# Fitting a helical minibinder to an EboA domain

Our target was an EboA domain-containing protein from Nonomuraea angiospora, shown here as what may be a single domain: MKEPAREWLAQAVRQVEADPYAIHRLFAQAERRGGPGARRALLKALGGDHAVIRKLYERGDTGERLAILSALPELDLGPAAVDLVEDALRANDARLVAAALGPYGSAWLDD

We began with this 67-residue minibinder: MSEYERELEKVQRALLEALRRARKSGKYEKAAEKLLEAVVEVDRSGESIEALERLKKTIDEVEAELA

Co-folded model of the target and the binder:
Amino acid sequence: MKEPAREWLAQAVRQVEADPYAIHRLFAQAERRGGPGARRALLKALGGDHAVIRKLYERGDTGERLAILSALPELDLGPAAVDLVEDALRANDARLVAAALGPYGSAWLDD
Amino acid sequence: MSEYERELEKVQRALLEALRRARKSGKYEKAAEKLLEAVVEVDRSGESIEALERLKKTIDEVEAELA
């Protein structure tokens, strides 16, 4: 059933656009309620609020962390999320390491 | 901590340094493409020291190409 998920996601995106802090209650349920890609859509609606993104990552499970790392190039963060990439490169889970190899690091990973 | 975890930590430190050097040299994308293949093998291999050794070899090859 796709229409309820699309409707849920559209409402959730509007909530995050109106109030960035709404993402904290919406993000964990996003894949279940809004389907594949819902986490990415919420992150894009949030945009470049690196403090909120850092908190989402810190509290997130592996799937949430993967969604955040994969979305980094589309977020307007500049170098602010380099520490997340470095943390992911040190993770015991190679999926997180692989996600950290994406193009955000090419743009911003510095010595 | 296990032998695997100790080796993984060493290899991950080398990985980060290689990516920093590759970026500085303008070669990040090529390096990341090679390294990704080896990282995926580590993930598929279920805590295999041999897969870590292959990743380390790939890191060394990347660094050699940067010189």

The site ran from the target's Glu86 to Asp111, with a hydrophobic middle around Leu89, Val97 and Leu101 and acidic residues on its flanks. The binder met it with its first two helices. In what follows, mutations are always in the binder, and residues numbered 86 and above are always the target's.

Nothing was measured in a lab: every structure was predicted, and every effect was judged by computation. Each step was made from, and compared with, the best design so far, the incumbent.

## 1. Leu8→Asn + Leu15→Phe

We started on helix 1 with Leu8→Asn + Leu15→Phe, and predicted binding was reduced. Leu8 had rested against the target's Asn92, while Leu15 only grazed Leu89 and Val97. The variant had no reliable placement on the target, so its contacts could not tell us which mutation mattered. The starting design stayed.

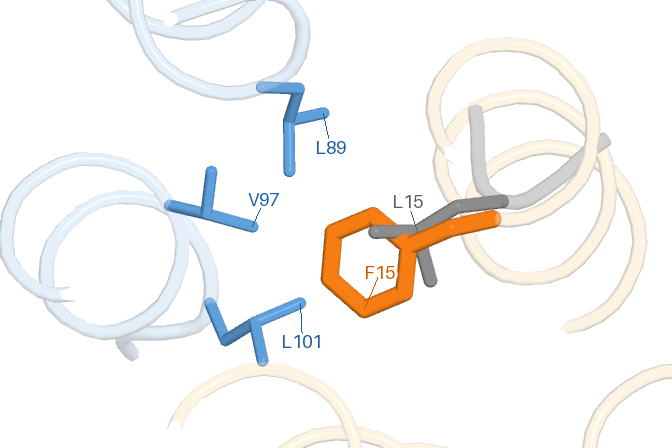
Leu15→Phe, overlaid on the earlier pose near Leu89, Val97 and Leu101, with the old side chain gray, the new one orange and target residues blue. Only one of the repeated predictions is pictured each time, with dashes for its possible hydrogen bonds; only those that persist from model to model count as bonds in the text.

## 2. Leu19→Phe + Arg20→Gly

Leu19→Phe + Arg20→Gly was expected to reduce affinity sharply. Leu19 had nestled against the target's Leu89 and Leu101, and Arg20 had formed a salt bridge with Glu86 while touching Leu109. No convincing complex emerged. The ring may have crowded the hydrophobic middle, while glycine removed a positive charge and tends to loosen helices.

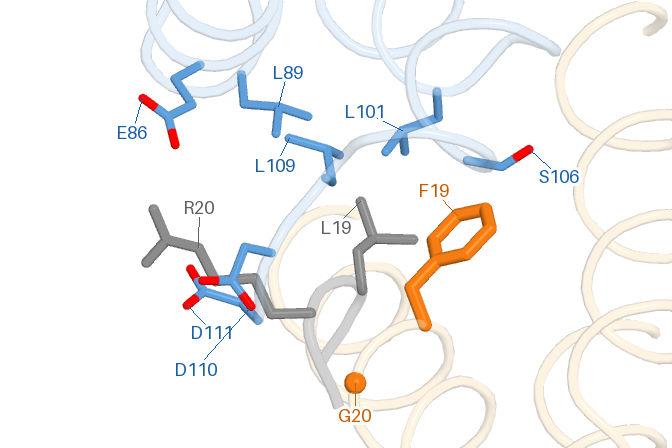
Leu19→Phe + Arg20→Gly near the target's Glu86, Leu89, Leu101 and Leu109.

## 3. Arg20→Pro + Arg23→Met

With Arg20→Pro + Arg23→Met, predicted binding was greatly reduced, and the binder's position became uncertain. Arg23 had hydrogen-bonded to the target backbone at Ser106, Ala107 and Leu109, and paired with Asp110. Methionine cannot donate those side-chain bonds, and proline disrupts helices, so either could have been responsible.

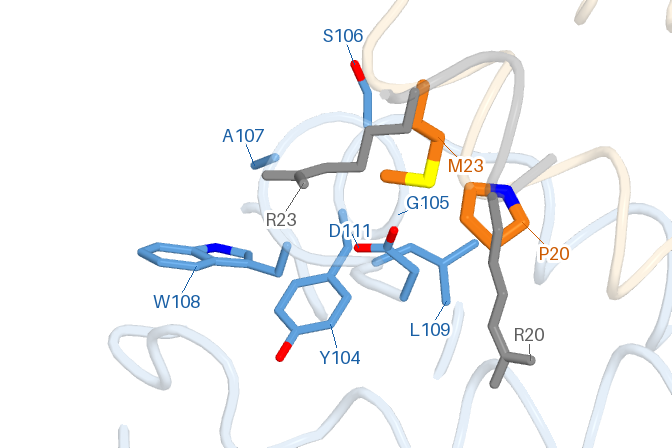
Arg20→Pro + Arg23→Met, overlaid on the earlier pose beside the target's Ser106, Ala107 and Leu109.

## 4. Val39→Phe + Asp43→Arg

On helix 2, Val39→Phe + Asp43→Arg was expected to reduce affinity. Val39 had sat against the target's Ala94, Val97 and Ala98, and Asp43 lay on Ala94, close to the like-charged Asp93. Reversing that charge might sound attractive, but the pair yielded no dependable pose. Perhaps the larger side chains lacked room against the target helix.

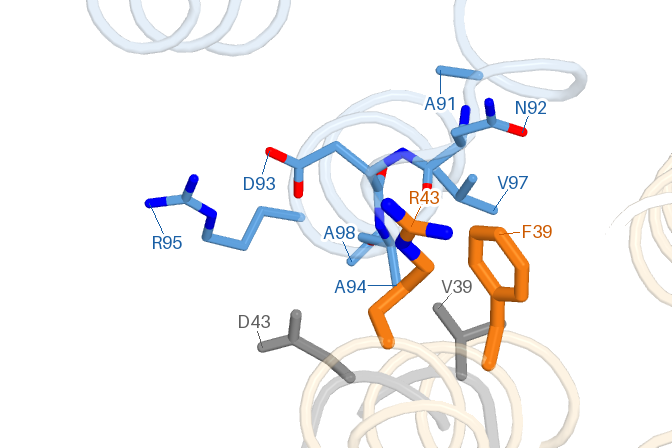
Val39→Phe + Asp43→Arg, overlaid on the earlier pose near the target's Asp93, Ala94 and Val97.

## 5. Arg20→Lys + Ala67→Ser

Predicted binding was improved by Arg20→Lys + Ala67→Ser, which became the incumbent. Lys20 kept the salt bridge to the target's Glu86 and the contact with Leu109, and now reached Asp110 too. A flexible, positive side chain plausibly suited this acidic flank. Residue 67 had no lasting target contact either way, making lysine the likelier contributor, though it was not tested alone.

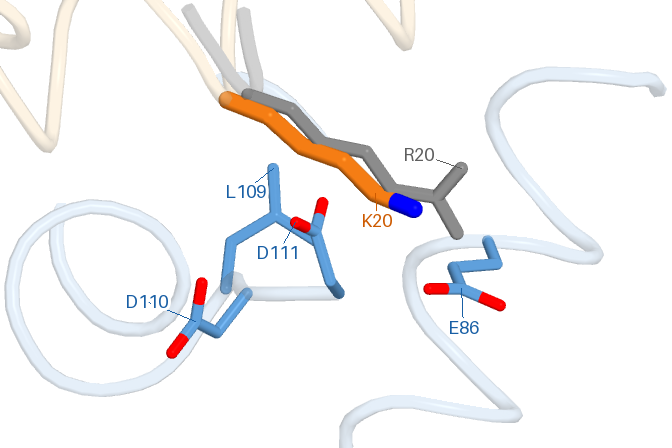
Arg20→Lys among the target's Glu86, Leu109, Asp110 and Asp111.

## 6. Lys20→His + Tyr28→Asn

Lys20→His + Tyr28→Asn left predicted binding much reduced. Tyr28, on helix 2, had covered the target's Leu101, Gly105 and Ser106 and hydrogen-bonded to the backbone of Leu101 and Gly102. Asparagine offers far less surface, and histidine lacks lysine's reach and dependable charge. Those losses might explain why no trustworthy pose remained.

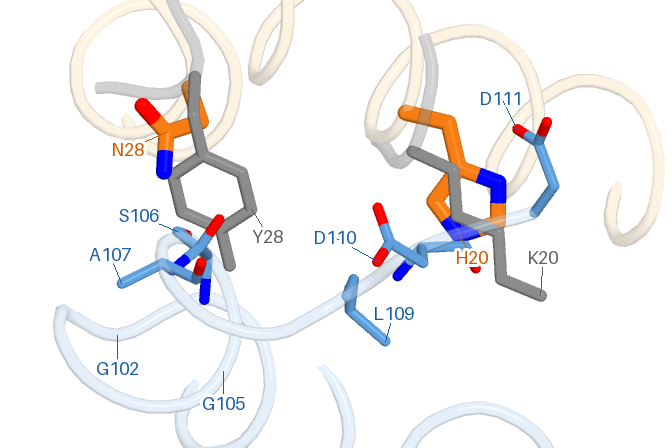
Lys20→His + Tyr28→Asn near the target's Gly102, Gly105, Leu109 and Asp110.

## 7. Tyr28→Glu + Leu35→Phe

A large drop in affinity was expected from Tyr28→Glu + Leu35→Phe. Glutamate put a negative charge where a ring had faced the target's backbone carbonyls, probably a poor match. Leu35 had only brushed Leu101, and without a credible complex we could not see what phenylalanine did there.

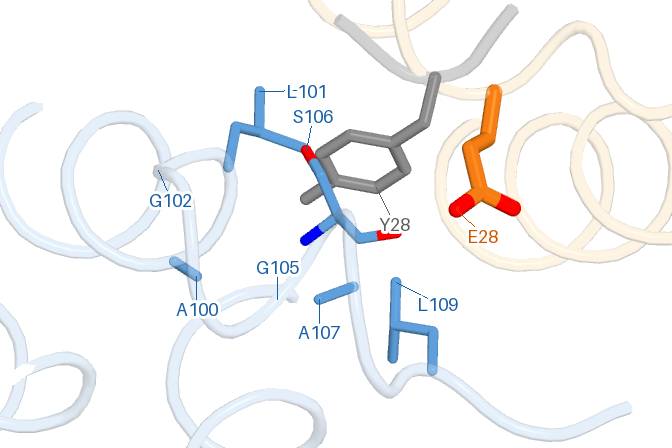
Tyr28→Glu beside the target's Leu101, Gly102, Gly105 and Ser106.

## 8. Arg23→Tyr + Glu29→Phe

For Arg23→Tyr + Glu29→Phe, predicted binding was again strongly reduced, with no clear docking position. Tyrosine could hardly reproduce arginine's spread of hydrogen bonds to the target backbone, and phenylalanine could not keep Glu29's hydrogen bond to Ser106. Both mutations thus disturbed polar contacts in the same region.

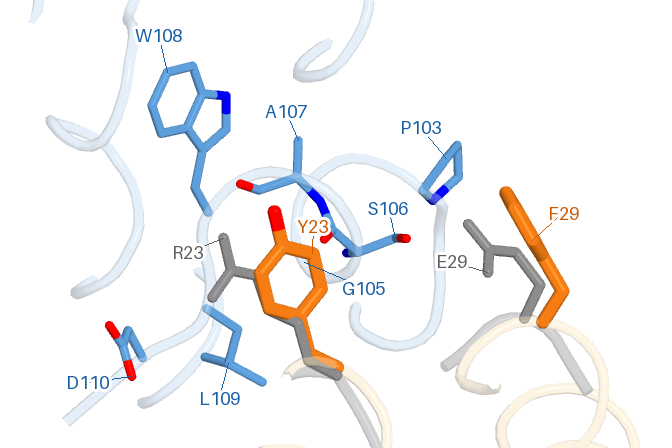
Arg23→Tyr + Glu29→Phe, overlaid on the earlier pose near the target's Ser106, Ala107 and Leu109.

## 9. Leu8→Lys + Tyr28→Trp

Leu8→Lys + Tyr28→Trp was expected to enhance affinity substantially, and it took over as incumbent. Lys8 hydrogen-bonded to the target's Asn92, where leucine had simply leaned. Trp28 gave up the bond to Gly102 but kept the one to Leu101's backbone, and extended the ring's coverage to Leu109. The broader indole seemed well suited to lying across Gly105, which has no side chain, although the credit could not be divided.

Other contacts shifted too. The binder's Ala32 met Leu101, and Asp43 bonded to Ala94's backbone. Gln12 lost backbone bonds to Leu89 and Ala91, and Leu16 left Leu89.

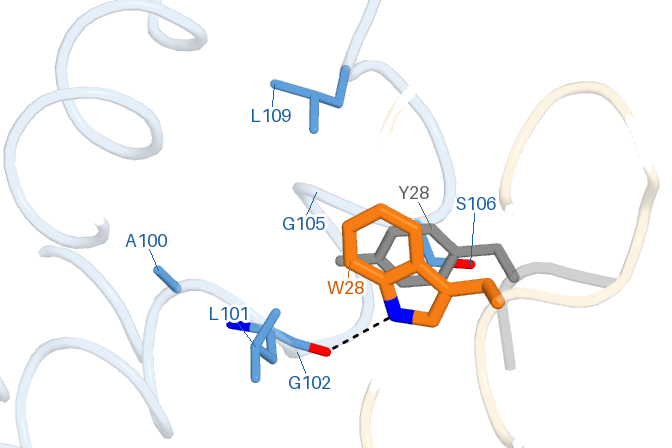
Tyr28→Trp against the target's Leu101, Gly105, Ser106 and Leu109.

## 10. Trp28→Leu + Ala32→Tyr

After Trp28→Leu + Ala32→Tyr, predicted binding was severely reduced. Both original residues had touched the target's Leu101. Leucine lacked the indole's flat face and hydrogen-bond donor, while tyrosine may have overfilled alanine's small space. The modelled binder found no secure placement.

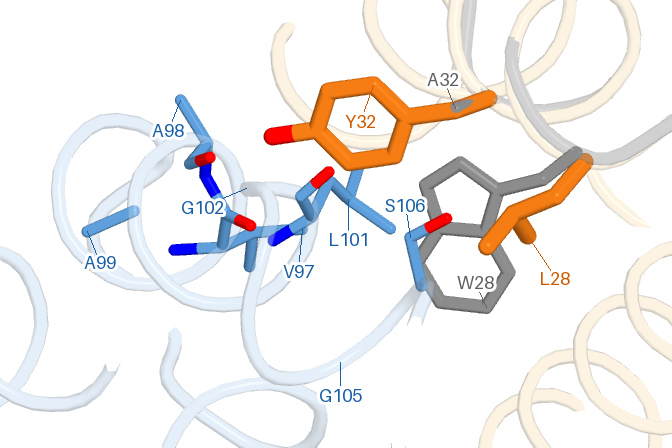
Trp28→Leu + Ala32→Tyr, overlaid on the earlier pose near the target's Ala98, Leu101 and Gly105.

## 11. Val39→Ala + Asp43→Asn

Val39→Ala + Asp43→Asn was expected to reduce affinity markedly, and gave no reliable pose. Alanine presumably lost some of valine's packing against the target's Ala94 and Val97. Asparagine removed the like-charge pairing with Asp93, but any benefit was invisible in this combination.

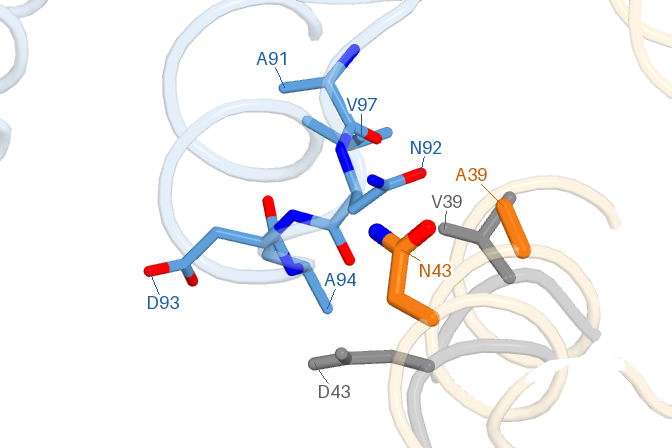
Val39→Ala + Asp43→Asn, overlaid on the earlier pose by the target's Asp93, Ala94 and Val97.

## 12. Gln12→Glu + Val39→Leu

Gln12→Glu + Val39→Leu brought a steep reduction in predicted binding. This time the binder sat in a different pose. Gln12 had packed against the target's Arg90 and bonded to its backbone, whereas Glu12 merely skimmed Ala94. Leu39 touched Ala94 and Arg95, giving up Val97. Losing glutamine's donor group or enlarging valine could each have unsettled the fit.

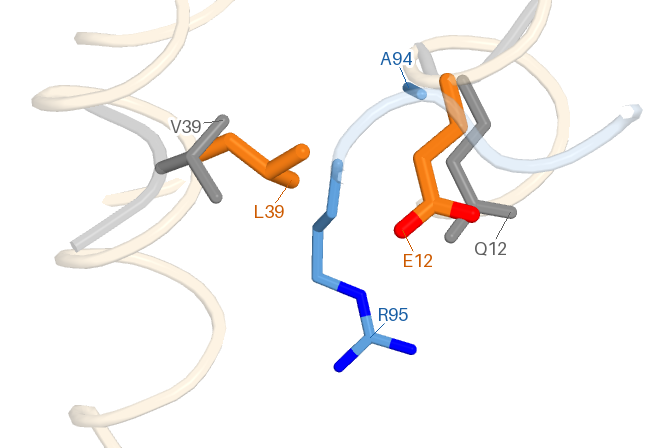
Gln12→Glu + Val39→Leu near the target's Ala94 and Arg95, with the old binder overlaid on the new pose.

## 13. Leu15→Phe + Ala18→Val

Leu15→Phe + Ala18→Val improved predicted binding and gave us a new incumbent. Where Leu15 had scarcely reached the target's Leu89, Phe15 packed against both Leu89 and Val97, probably filling spare hydrophobic space. Residue 18 stayed off the target. The same phenylalanine had appeared in step 1, with another partner and background, so a pair's setback need not rule out both mutations.

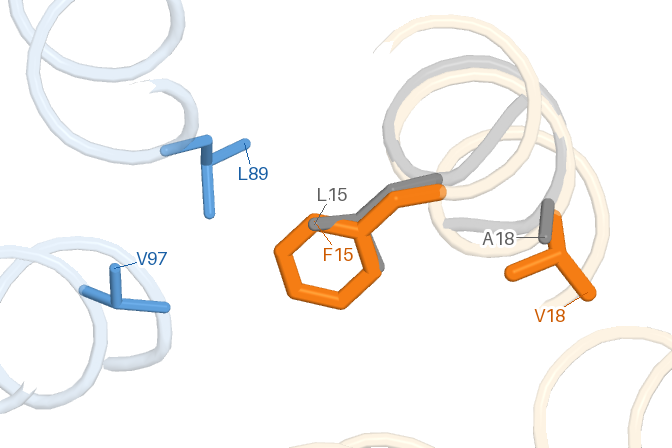
Leu15→Phe + Ala18→Val with the target's Leu89 and Val97.

## 14. Arg23→Tyr + Trp28→His

Predicted binding was heavily reduced with Arg23→Tyr + Trp28→His, and no firm pose survived. Arg23 and Trp28 had both contacted the target's Ser106 and Leu109, and each bonded to its backbone. Tyrosine lacked arginine's multiple donors, and histidine's ring was probably too small to cover the indole's patch.

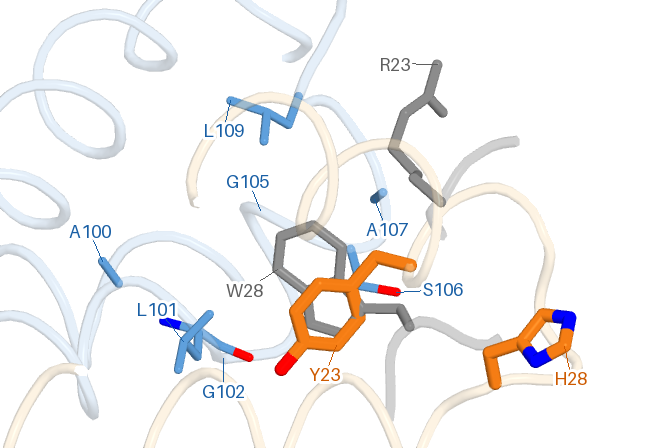
Arg23→Tyr + Trp28→His, overlaid on the earlier pose near the target's Leu101, Ser106 and Leu109.

## 15. Leu16→Ile + Asp43→Glu

Leu16→Ile + Asp43→Glu left predicted binding essentially unchanged, so the incumbent stayed. Residue 16 traded contacts with the target's Glu86 and Leu109 for one with Leu89. Glu43 kept aspartate's contacts, including the bond to Ala94's backbone and the proximity to Asp93. Both positions apparently tolerated a close chemical relative.

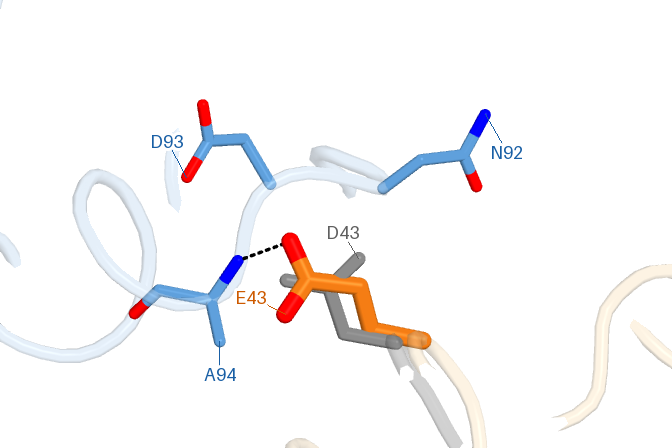
Asp43→Glu beside the target's Asn92, Asp93 and Ala94.

## 16. Glu37→Ala + Glu53→Lys

Glu37→Ala + Glu53→Lys was expected to leave affinity about the same, and was not kept. Neither position, on helices 2 and 3 respectively, had steady contact with the target before or after. Making the binder more positive away from the interface brought no evident gain.

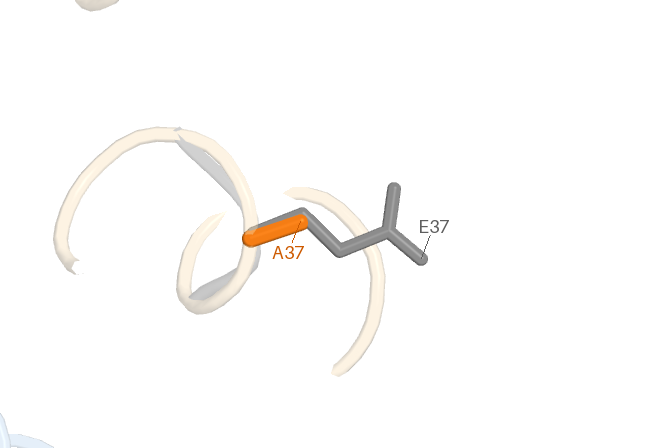
Glu37→Ala, with no target residue near enough to draw.

## What this target asked for

The best design came from step 13. It carried Leu8→Lys + Leu15→Phe + Ala18→Val + Arg20→Lys + Tyr28→Trp + Ala67→Ser, with a confidently modelled interface and predicted binding far better than at the start.

Here is its sequence: MSEYEREKEKVQRAFLEVLKRARKSGKWEKAAEKLLEAVVEVDRSGESIEALERLKKTIDEVEAELS

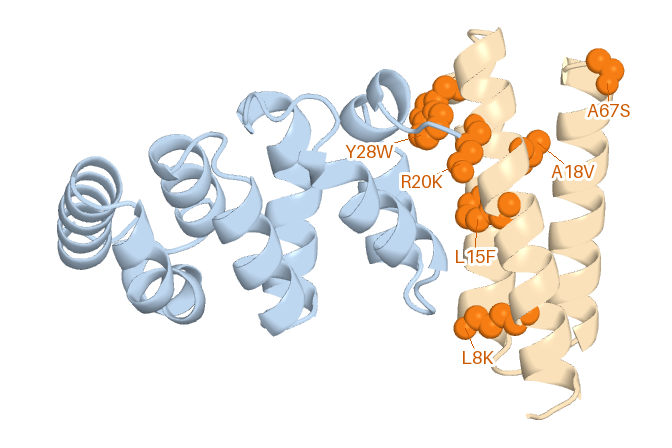
The final complex, with the target pale blue, the binder pale orange and side chains that differ from the start as orange spheres.

Because mutations came in pairs, the lessons for single positions remained inferences. In the middle, the predictions favored hydrophobic cover for the target's Leu89, Val97 and Leu101, supplied by the binder's Phe15, Leu19, Ala32, Leu36 and Val39. At position 39, every larger or smaller replacement belonged to a losing pair.

Around the target's Leu101 to Leu109, they favored a large aromatic with a hydrogen-bond donor at 28, best of all tryptophan, and arginine at 23 to bond with the backbone. They also favored positive charge on the acidic flank: in the final model, Lys20 had left Glu86 to lie along Leu109, Asp110 and Asp111, while Lys24 formed a salt bridge with Asp111. At the other end, they favored hydrogen-bond donors at 8 and 12, facing Asn92 and Arg90's backbone, and accepted an acid at 43 despite nearby Asp93.

The predictions argued against smaller side chains at 28, replacing Arg23, losing the positive charge at 20, and adding bulk at 19 or 32, where the fit already appeared snug.